Edits to a minibinder against a putative bacterial N-acetyltransferase

This site on a putative bacterial N-acetyltransferase sets acidic side chains and exposed backbone beside aromatic and aliphatic surfaces. A binder has to cover the nonpolar parts without leaving polar groups buried and unpaired. All structures and binding effects described here were computed, and none was checked by experiment.

The target sequence was: MTQLRIRPAQASDCSTLTDISFQAKRHWKYPDEYMELWKEELTITAAYIANNTVFVGELEGEPVGFYSLAEMKDDLKVGTILIEKGVWLDHMFIYPKHIGKRIGTEFTAHMKSYLAGKKVDAVLIFVDPNAEGFYGKVGAKFRRDSDSSIPGRTIPVYELAIT

The starting design, a 78-residue helical minibinder, was: GTELIRAARKVAQALRKAWEKGGFSGKFTPEDEKLLREFLKLLGVSDEEADRLIKLYKKDPPFFLRILRALLKLLVLR

Predicted starting complex, target first:
Amino acid sequence: MTQLRIRPAQASDCSTLTDISFQAKRHWKYPDEYMELWKEELTITAAYIANNTVFVGELEGEPVGFYSLAEMKDDLKVGTILIEKGVWLDHMFIYPKHIGKRIGTEFTAHMKSYLAGKKVDAVLIFVDPNAEGFYGKVGAKFRRDSDSSIPGRTIPVYELAIT
Amino acid sequence: GTELIRAARKVAQALRKAWEKGGFSGKFTPEDEKLLREFLKLLGVSDEEADRLIKLYKKDPPFFLRILRALLKLLVLR
Repeated sequence: MTQLRIRPAQASDCSTLTDISFQAKRHWKYPDEYMELWKEELTITAAYIANNTVFVGELEGEPVGFYSLAEMKDDLKVGTILIEKGVWLDHMFIYPKHIGKRIGTEFTAHMKSYLAGKKVDAVLIFVDPNAEGFYGKVGAKFRRDSDSSIPGRTIPVYELAIT
Repeated sequence: GTELIRAARKVAQALRKAWEKGGFSGKFTPEDEKLLREFLKLLGVSDEEADRLIKLYKKDPPFFLRILRALLKLLVLR
């Protein structure tokens, strides 16, 4: 039986996690200029791994996906954009050839268990519109619309209760 | 619009160079700081608030860089 194994990321994972990020995001066929602008977000560095919580999913010893958590120590408002204090799900990416294998559901269960052990009540998510169906399916609830950096555009914020 | 996206790209490139050159040296040059202020102005951030954000960078660079990555992420999400 092929089982997903989930482990903390190591610095040596950087290139693999970056590859997963780019392939997963490109799967949705965003314009090349968006992919270029997202390069900083989609590049997973050793520094990012050292300063955040990153978990890698493996099938038969091979990395197939990852998720990451980032903590905001305080509310921050930049112009009209509010980024609330708390724990945020910053990345959840799976190689496209492994989509539909419930890996995202297993990542969500692992994340809930991990955060329950940390006594965290909820995780916040800026939701890519292409992923709204998935987050709703795993029990995340719409919390509010956020302004994006583009005037007149909004991004939904979802909340996933840990307990 | 187009002006905001161009400013965002310049700031993203400055961030990449800072990380590649020294890991957490985190040092923006005076020219990088000018680009960041231009970007923040296009987001509607006052000069006073921009000053506070830059002081946060000096005090806690990893936390500020997380904020900056979040802002760049939100630039193109719908």

Each trial edited the binder and was compared with the baseline, the best design up to that point.

Trial 1. Adding W19E was predicted to make binding no different. In the binder's first helix, Trp19 had rested against target Ala47, whereas glutamate hydrogen-bonded to target Thr45. A polar contact apparently made up for the lost packing, and the starting design remained the baseline.

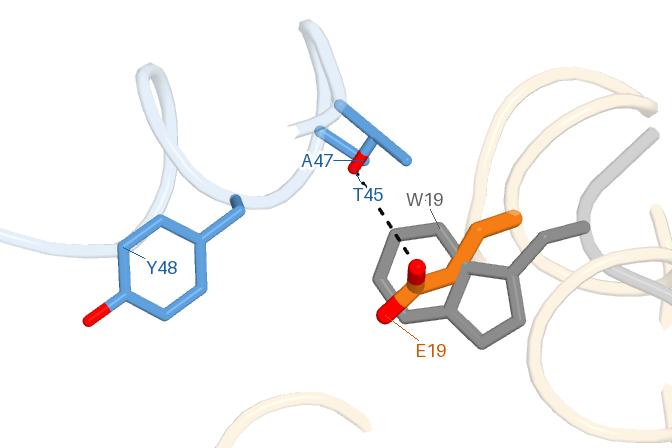
W19E near target Thr45, Ala47 and Tyr48, with the old side chain gray, the new one orange and the target's residues blue. Dashes in these pictures mark polar contacts in a single prediction; only those that persist from model to model count as bonds in the text.

Trial 2. The R69W variant's predicted grip was far looser than before. Arg69, in the binder's fourth helix, had hydrogen-bonded to the backbone of target Glu40 and Glu41. Tryptophan could not be placed with confidence. A rigid, neutral ring was probably a poor substitute for a flexible cation reaching toward backbone oxygens, and the edit was dropped.

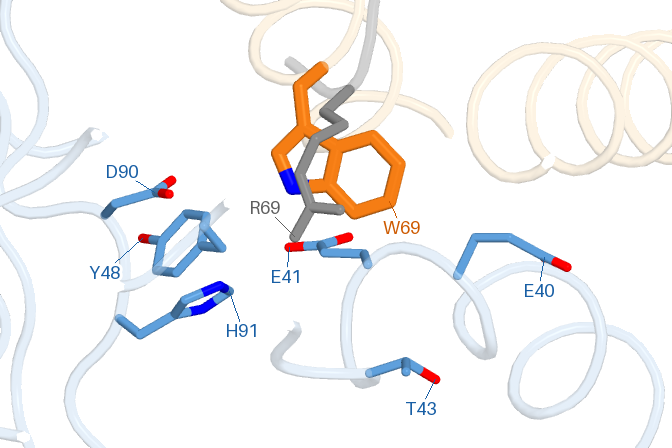
R69W with target Glu40, Glu41, Thr43 and Tyr48.

Trial 3. The L75I variant's computed affinity stayed about level with the baseline. In the binder's tail, isoleucine kept leucine's contacts with target Leu37 and Ser149 and also reached Ile150, while some packing shifted elsewhere. Either aliphatic shape seemed acceptable, and leucine stayed.

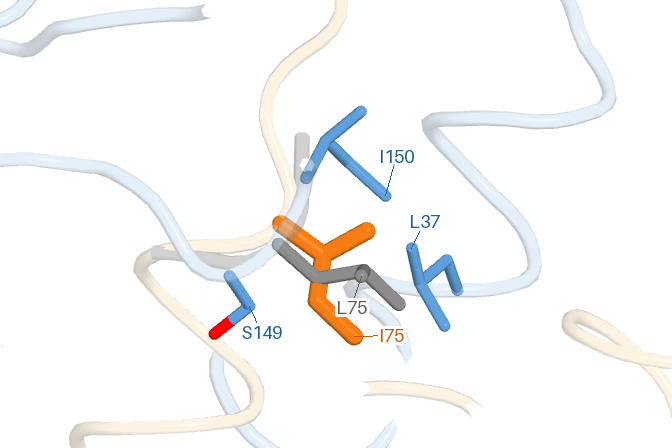
L75I with target Leu37, Ser149 and Ile150.

Trial 4. With R9K/W19E/A70F, predicted binding improved greatly. In the fourth helix, binder Ala70 had only grazed target Ile83, but phenylalanine packed against Met72, Ile83, Trp88 and Phe126. In the first helix, Lys9 settled against target Leu37, which arginine had scarcely reached, and Glu19 lay against target Thr45 instead of Ala47. Filling a hydrophobic pocket was the likeliest explanation, since W19E alone had been neutral, but A70F was never separated from the other edits. All three entered the baseline.

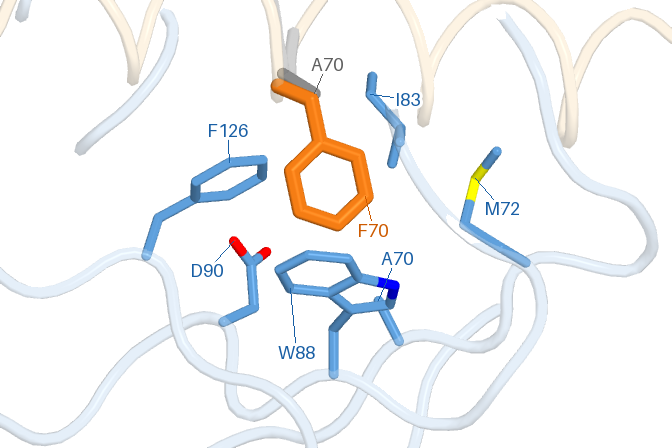
A70F with target Met72, Ile83, Trp88 and Phe126.

Trial 5. Adding A12S left modeled binding essentially unchanged. Both alanine and serine at this first-helix position lay against target Glu40. The hydroxyl found no new partner, which may explain why it brought nothing, and alanine was retained.

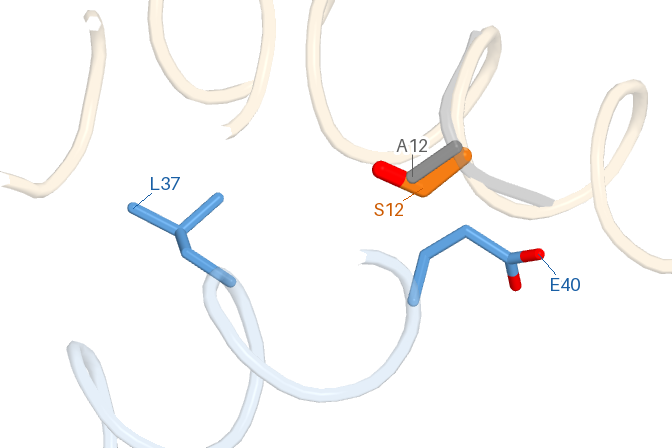
A12S beside target Leu37 and Glu40.

Trial 6. The I5D/A8V/L71M variant's grip was predicted to be much looser. In the first helix, Asp5 kept isoleucine's contact with target Leu37 but lost Tyr34, while Val8 pressed closer to Leu37 than alanine had. In the fourth, Met71 kept target Val78 and added Ile81, but the backbone hydrogen bonds from binder positions 71 and 74 to target Ser149 disappeared. Those losses, or a carboxylate against a nonpolar surface, could have been responsible. None of the edits was kept.

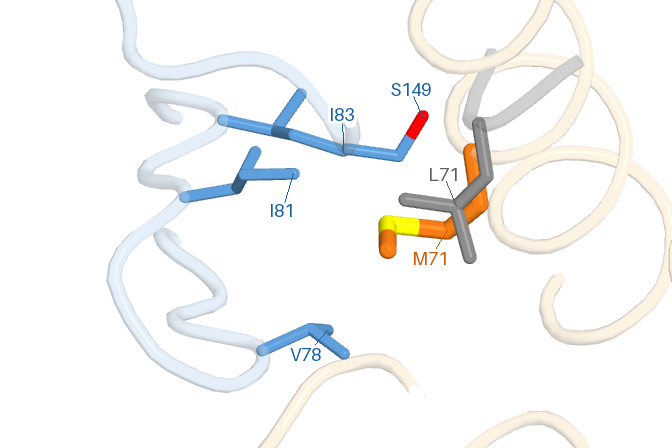
L71M with target Val78, Ile81, Ile83 and Ser149.

Trial 7. The R66L variant's predicted affinity remained close to the baseline's. Arg66, in the fourth helix, had hydrogen-bonded to target Asn52 and the backbone of Asn51 and Glu71. Leucine preserved only the packing on target Ala70, suggesting that those bonds contributed little overall, perhaps because water could replace them. Arginine stayed.

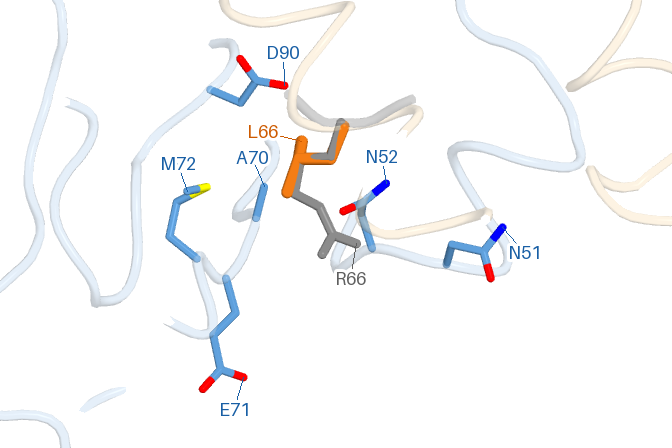
R66L with target Asn51, Asn52, Ala70 and Glu71.

Trial 8. With I5H/L15H/R66H, computed binding weakened sharply. His5 hydrogen-bonded to target Glu33 and still touched Leu37, but lost Tyr34. His15, also in the first helix, gave up leucine's faint contact with target Glu40. His66 retained only target Ala70, as leucine had in trial 7, so the missing arginine bonds were an unlikely cause. Suspicion fell more on the polar replacements in the first helix, and the set was discarded.

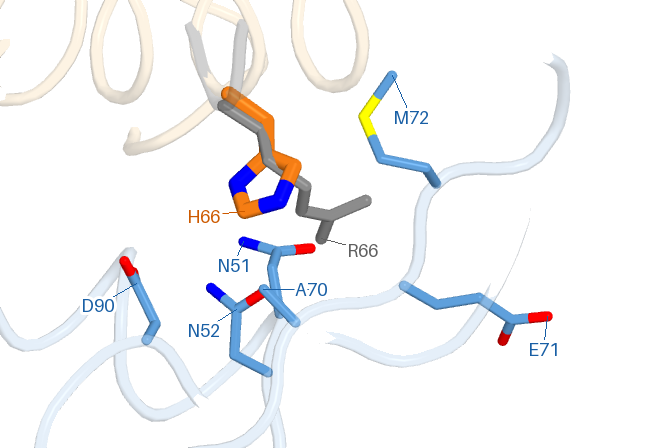
R66H with target Asn51, Asn52, Ala70 and Glu71.

Trial 9. Adding K9E/A12L/L75F was expected to make binding weaker. Glu9 still touched target Leu37, and Leu12 added Leu37 to its Glu40 contact. In the tail, Phe75 extended from target Ser149 to Leu37 and Ile150 and made a backbone hydrogen bond to Arg153. These richer contacts did not explain the decline, although reversing a charge near the target's acidic helix may have contributed. The baseline stood.

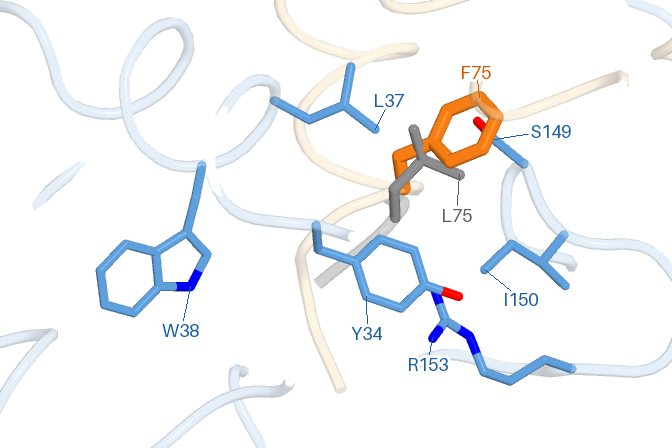
L75F with target Leu37, Ser149, Ile150 and Arg153.

Trial 10. The F63Q variant's modeled grip was tighter than before. Early in the fourth helix, Phe63 had packed against target Met72 and Lys73, and glutamine kept only Met72. Elsewhere, binder Glu19 gained target Ala47, and binder Arg66 lost its bond to target Glu71. The contacts offered no clear explanation, though an amide might suit this charged edge better than a ring. F63Q joined the baseline.

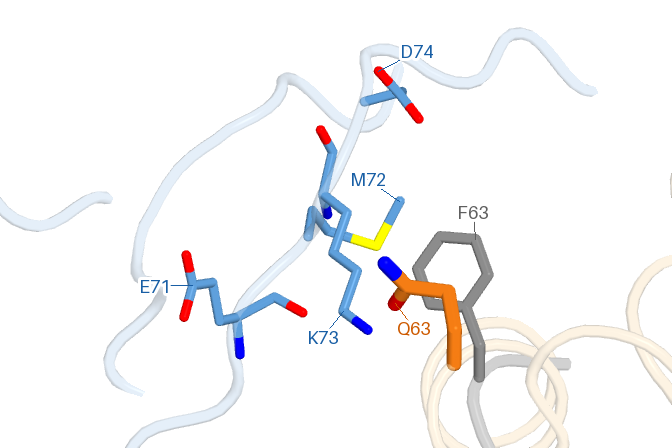
F63Q beside target Glu71, Met72, Lys73 and Asp74.

Trial 11. The R69K variant's predicted affinity sank below the baseline. Binder Arg69 had by now been hydrogen-bonding to the backbone of target Glu41 and Thr43 while lying against Tyr48. Lysine merely brushed Glu40, Thr43 and Tyr48. Together with trial 2, this suggested that neither charge nor bulk sufficed, and that the position needed arginine's reach and flat, hydrogen-donating tip. Arginine was kept.

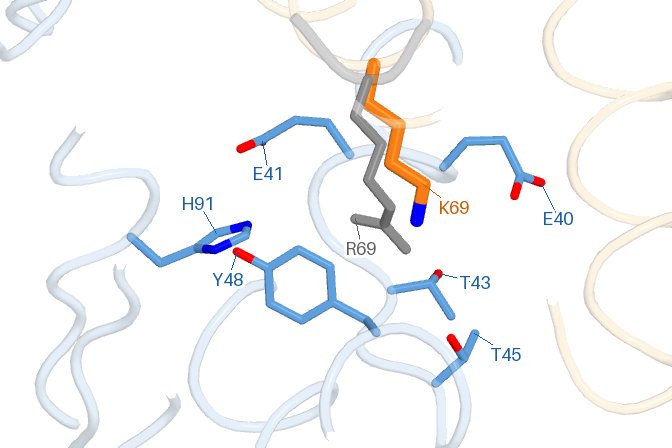
R69K with target Glu40, Glu41, Thr43 and Tyr48.

Trial 12. With L4Y/F70M/L72M, predicted binding weakened. In the first helix, Tyr4 added target Leu37 to leucine's Ile150 contact, and in the fourth, binder Met72 packed on target Glu41, which leucine had only skimmed. Binder Met70 held target Met72, Ile83 and Trp88 but lost Ala70 and Phe126. A less completely filled pocket would agree with trial 4, though the edits were not separated. All were dropped.

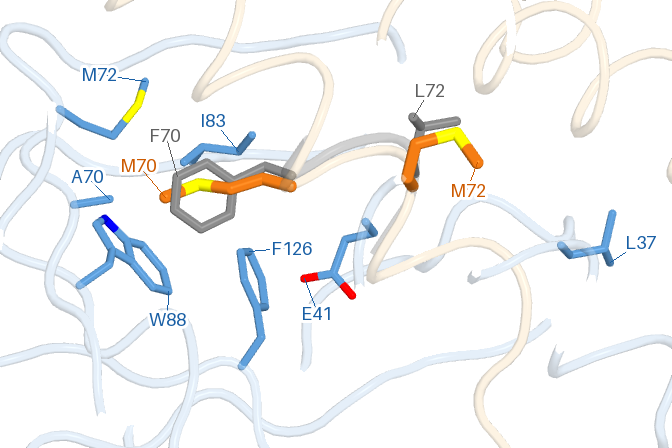
F70M and L72M with target Glu41, Met72, Ile83, Trp88 and Phe126.

Trial 13. Adding R16L was predicted to make binding tighter. Arg16, in the first helix, had formed a salt bridge with target Glu40 and a hydrogen bond with Thr43. Leucine gave up both but still packed against those residues. Elsewhere, binder Lys9 gained a hydrogen bond to the backbone of target Glu36, and binder Leu72 and Val76 gained packing on target Glu41 and Ile155, respectively. Leucine may have covered the same surface at a lower cost in lost water and flexibility. R16L was carried forward.

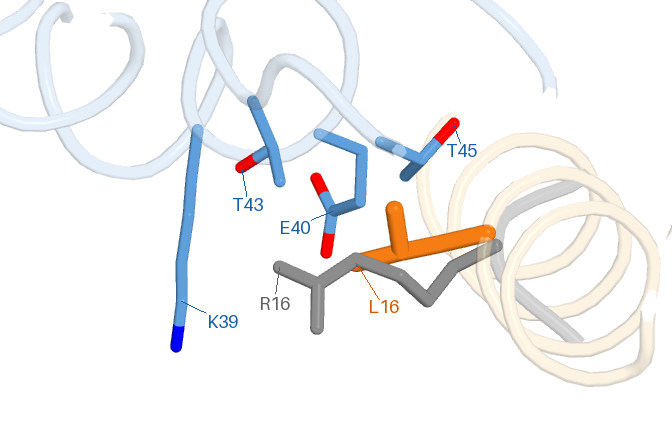
R16L with target Lys39, Glu40, Thr43 and Thr45.

Trial 14. The R78P variant's computed grip was neither appreciably tighter nor looser. The binder's last residue exchanged packing on target Pro129 and a hydrogen bond to the Thr154 backbone for packing on Arg153 and a backbone hydrogen bond to Tyr34. The tail seemed able to settle in either arrangement, and arginine remained.

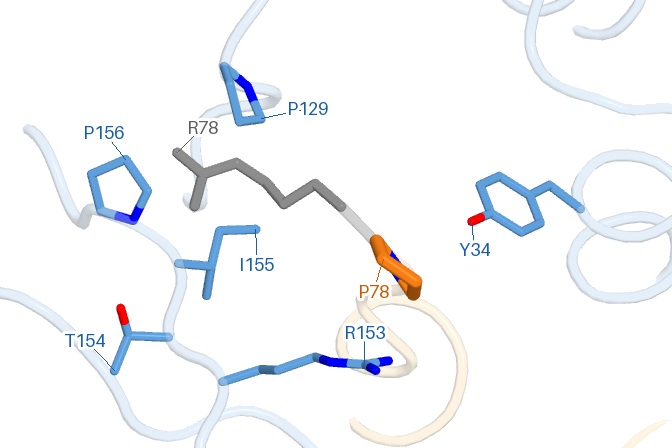
R78P with target Tyr34, Pro129, Arg153 and Thr154.

Trial 15. The A50S variant's expected affinity stayed level with the baseline. Neither alanine nor serine at this position in the binder's third helix made lasting contact with the target, consistent with the lack of effect. The edit was not adopted.

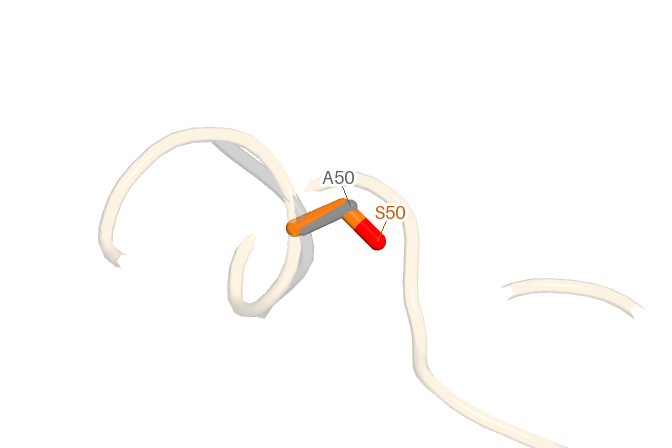
A50S, with no target residue near enough to be drawn.

Trial 16. With V11S/P62V/L74I, modeled binding held steady. Position 11, in the first helix, stayed clear of the target. In the fourth, Val62 touched target Asn51 as proline had. Ile74 preserved leucine's packing on target Ile81, Phe126, Ser148 and Ile155 and its backbone bond to Ser149, adding another to Ser148. The main contacts survived, which probably explained the tie, and the baseline was unchanged.

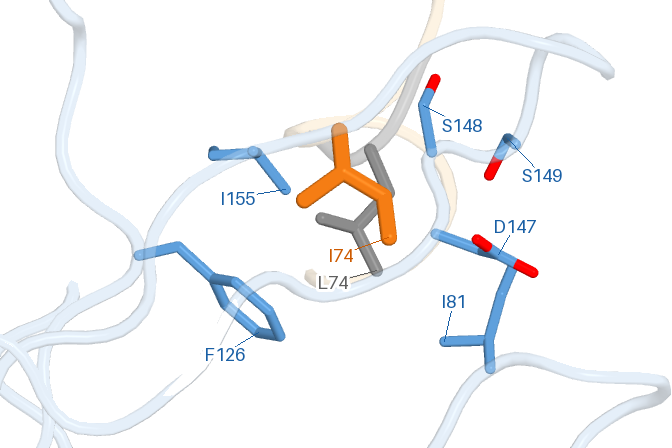
L74I with target Ile81, Phe126, Ser148, Ser149 and Ile155.

The best design came from trial 13 and carried R9K/R16L/W19E/F63Q/A70F. It was predicted to bind far better than the start, with a confidently modeled interface.

Its sequence was: GTELIRAAKKVAQALLKAEEKGGFSGKFTPEDEKLLREFLKLLGVSDEEADRLIKLYKKDPPQFLRILRFLLKLLVLR

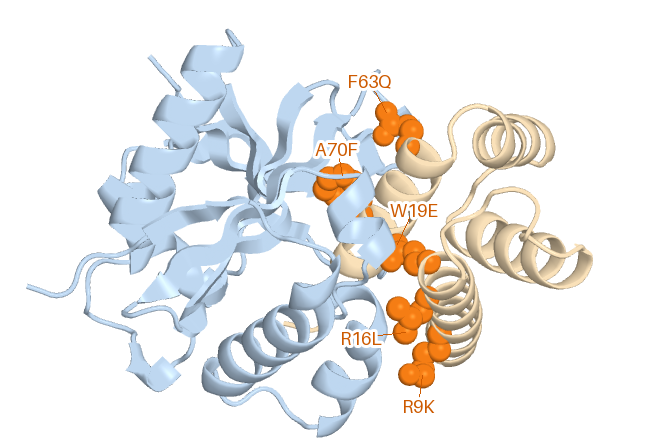
The final complex, with the target pale blue, the binder pale orange and the side chains that differ from the start as orange spheres.

The predictions favored an interface centered on the binder's fourth helix. Position 69 called for arginine, bonded to the backbone around target Glu41 and Thr43. Position 70 appeared to want phenylalanine among target Met72, Ile83, Trp88 and Phe126, although that evidence came from combined edits. Aliphatic residues at binder positions 71 and 74 covered target Val78, Ile81 and Ile155 while their backbone bonded to Ser149. Binder Lys73 paired with target Glu41 and Asp90 but was never varied. Around this core, the models preferred leucine at binder position 16 and glutamine at 63, and tolerated substitutions at 19, 50, 66, 75 and 78.

The predictions argued most directly against replacing binder Arg69, even with lysine. More tentatively, they disfavored polar residues at binder positions 5 and 15, an acid at 9, methionine at 70 and loss of the backbone bonds to target Ser149. Extra contacts or a salt bridge did not in themselves bring tighter predicted binding.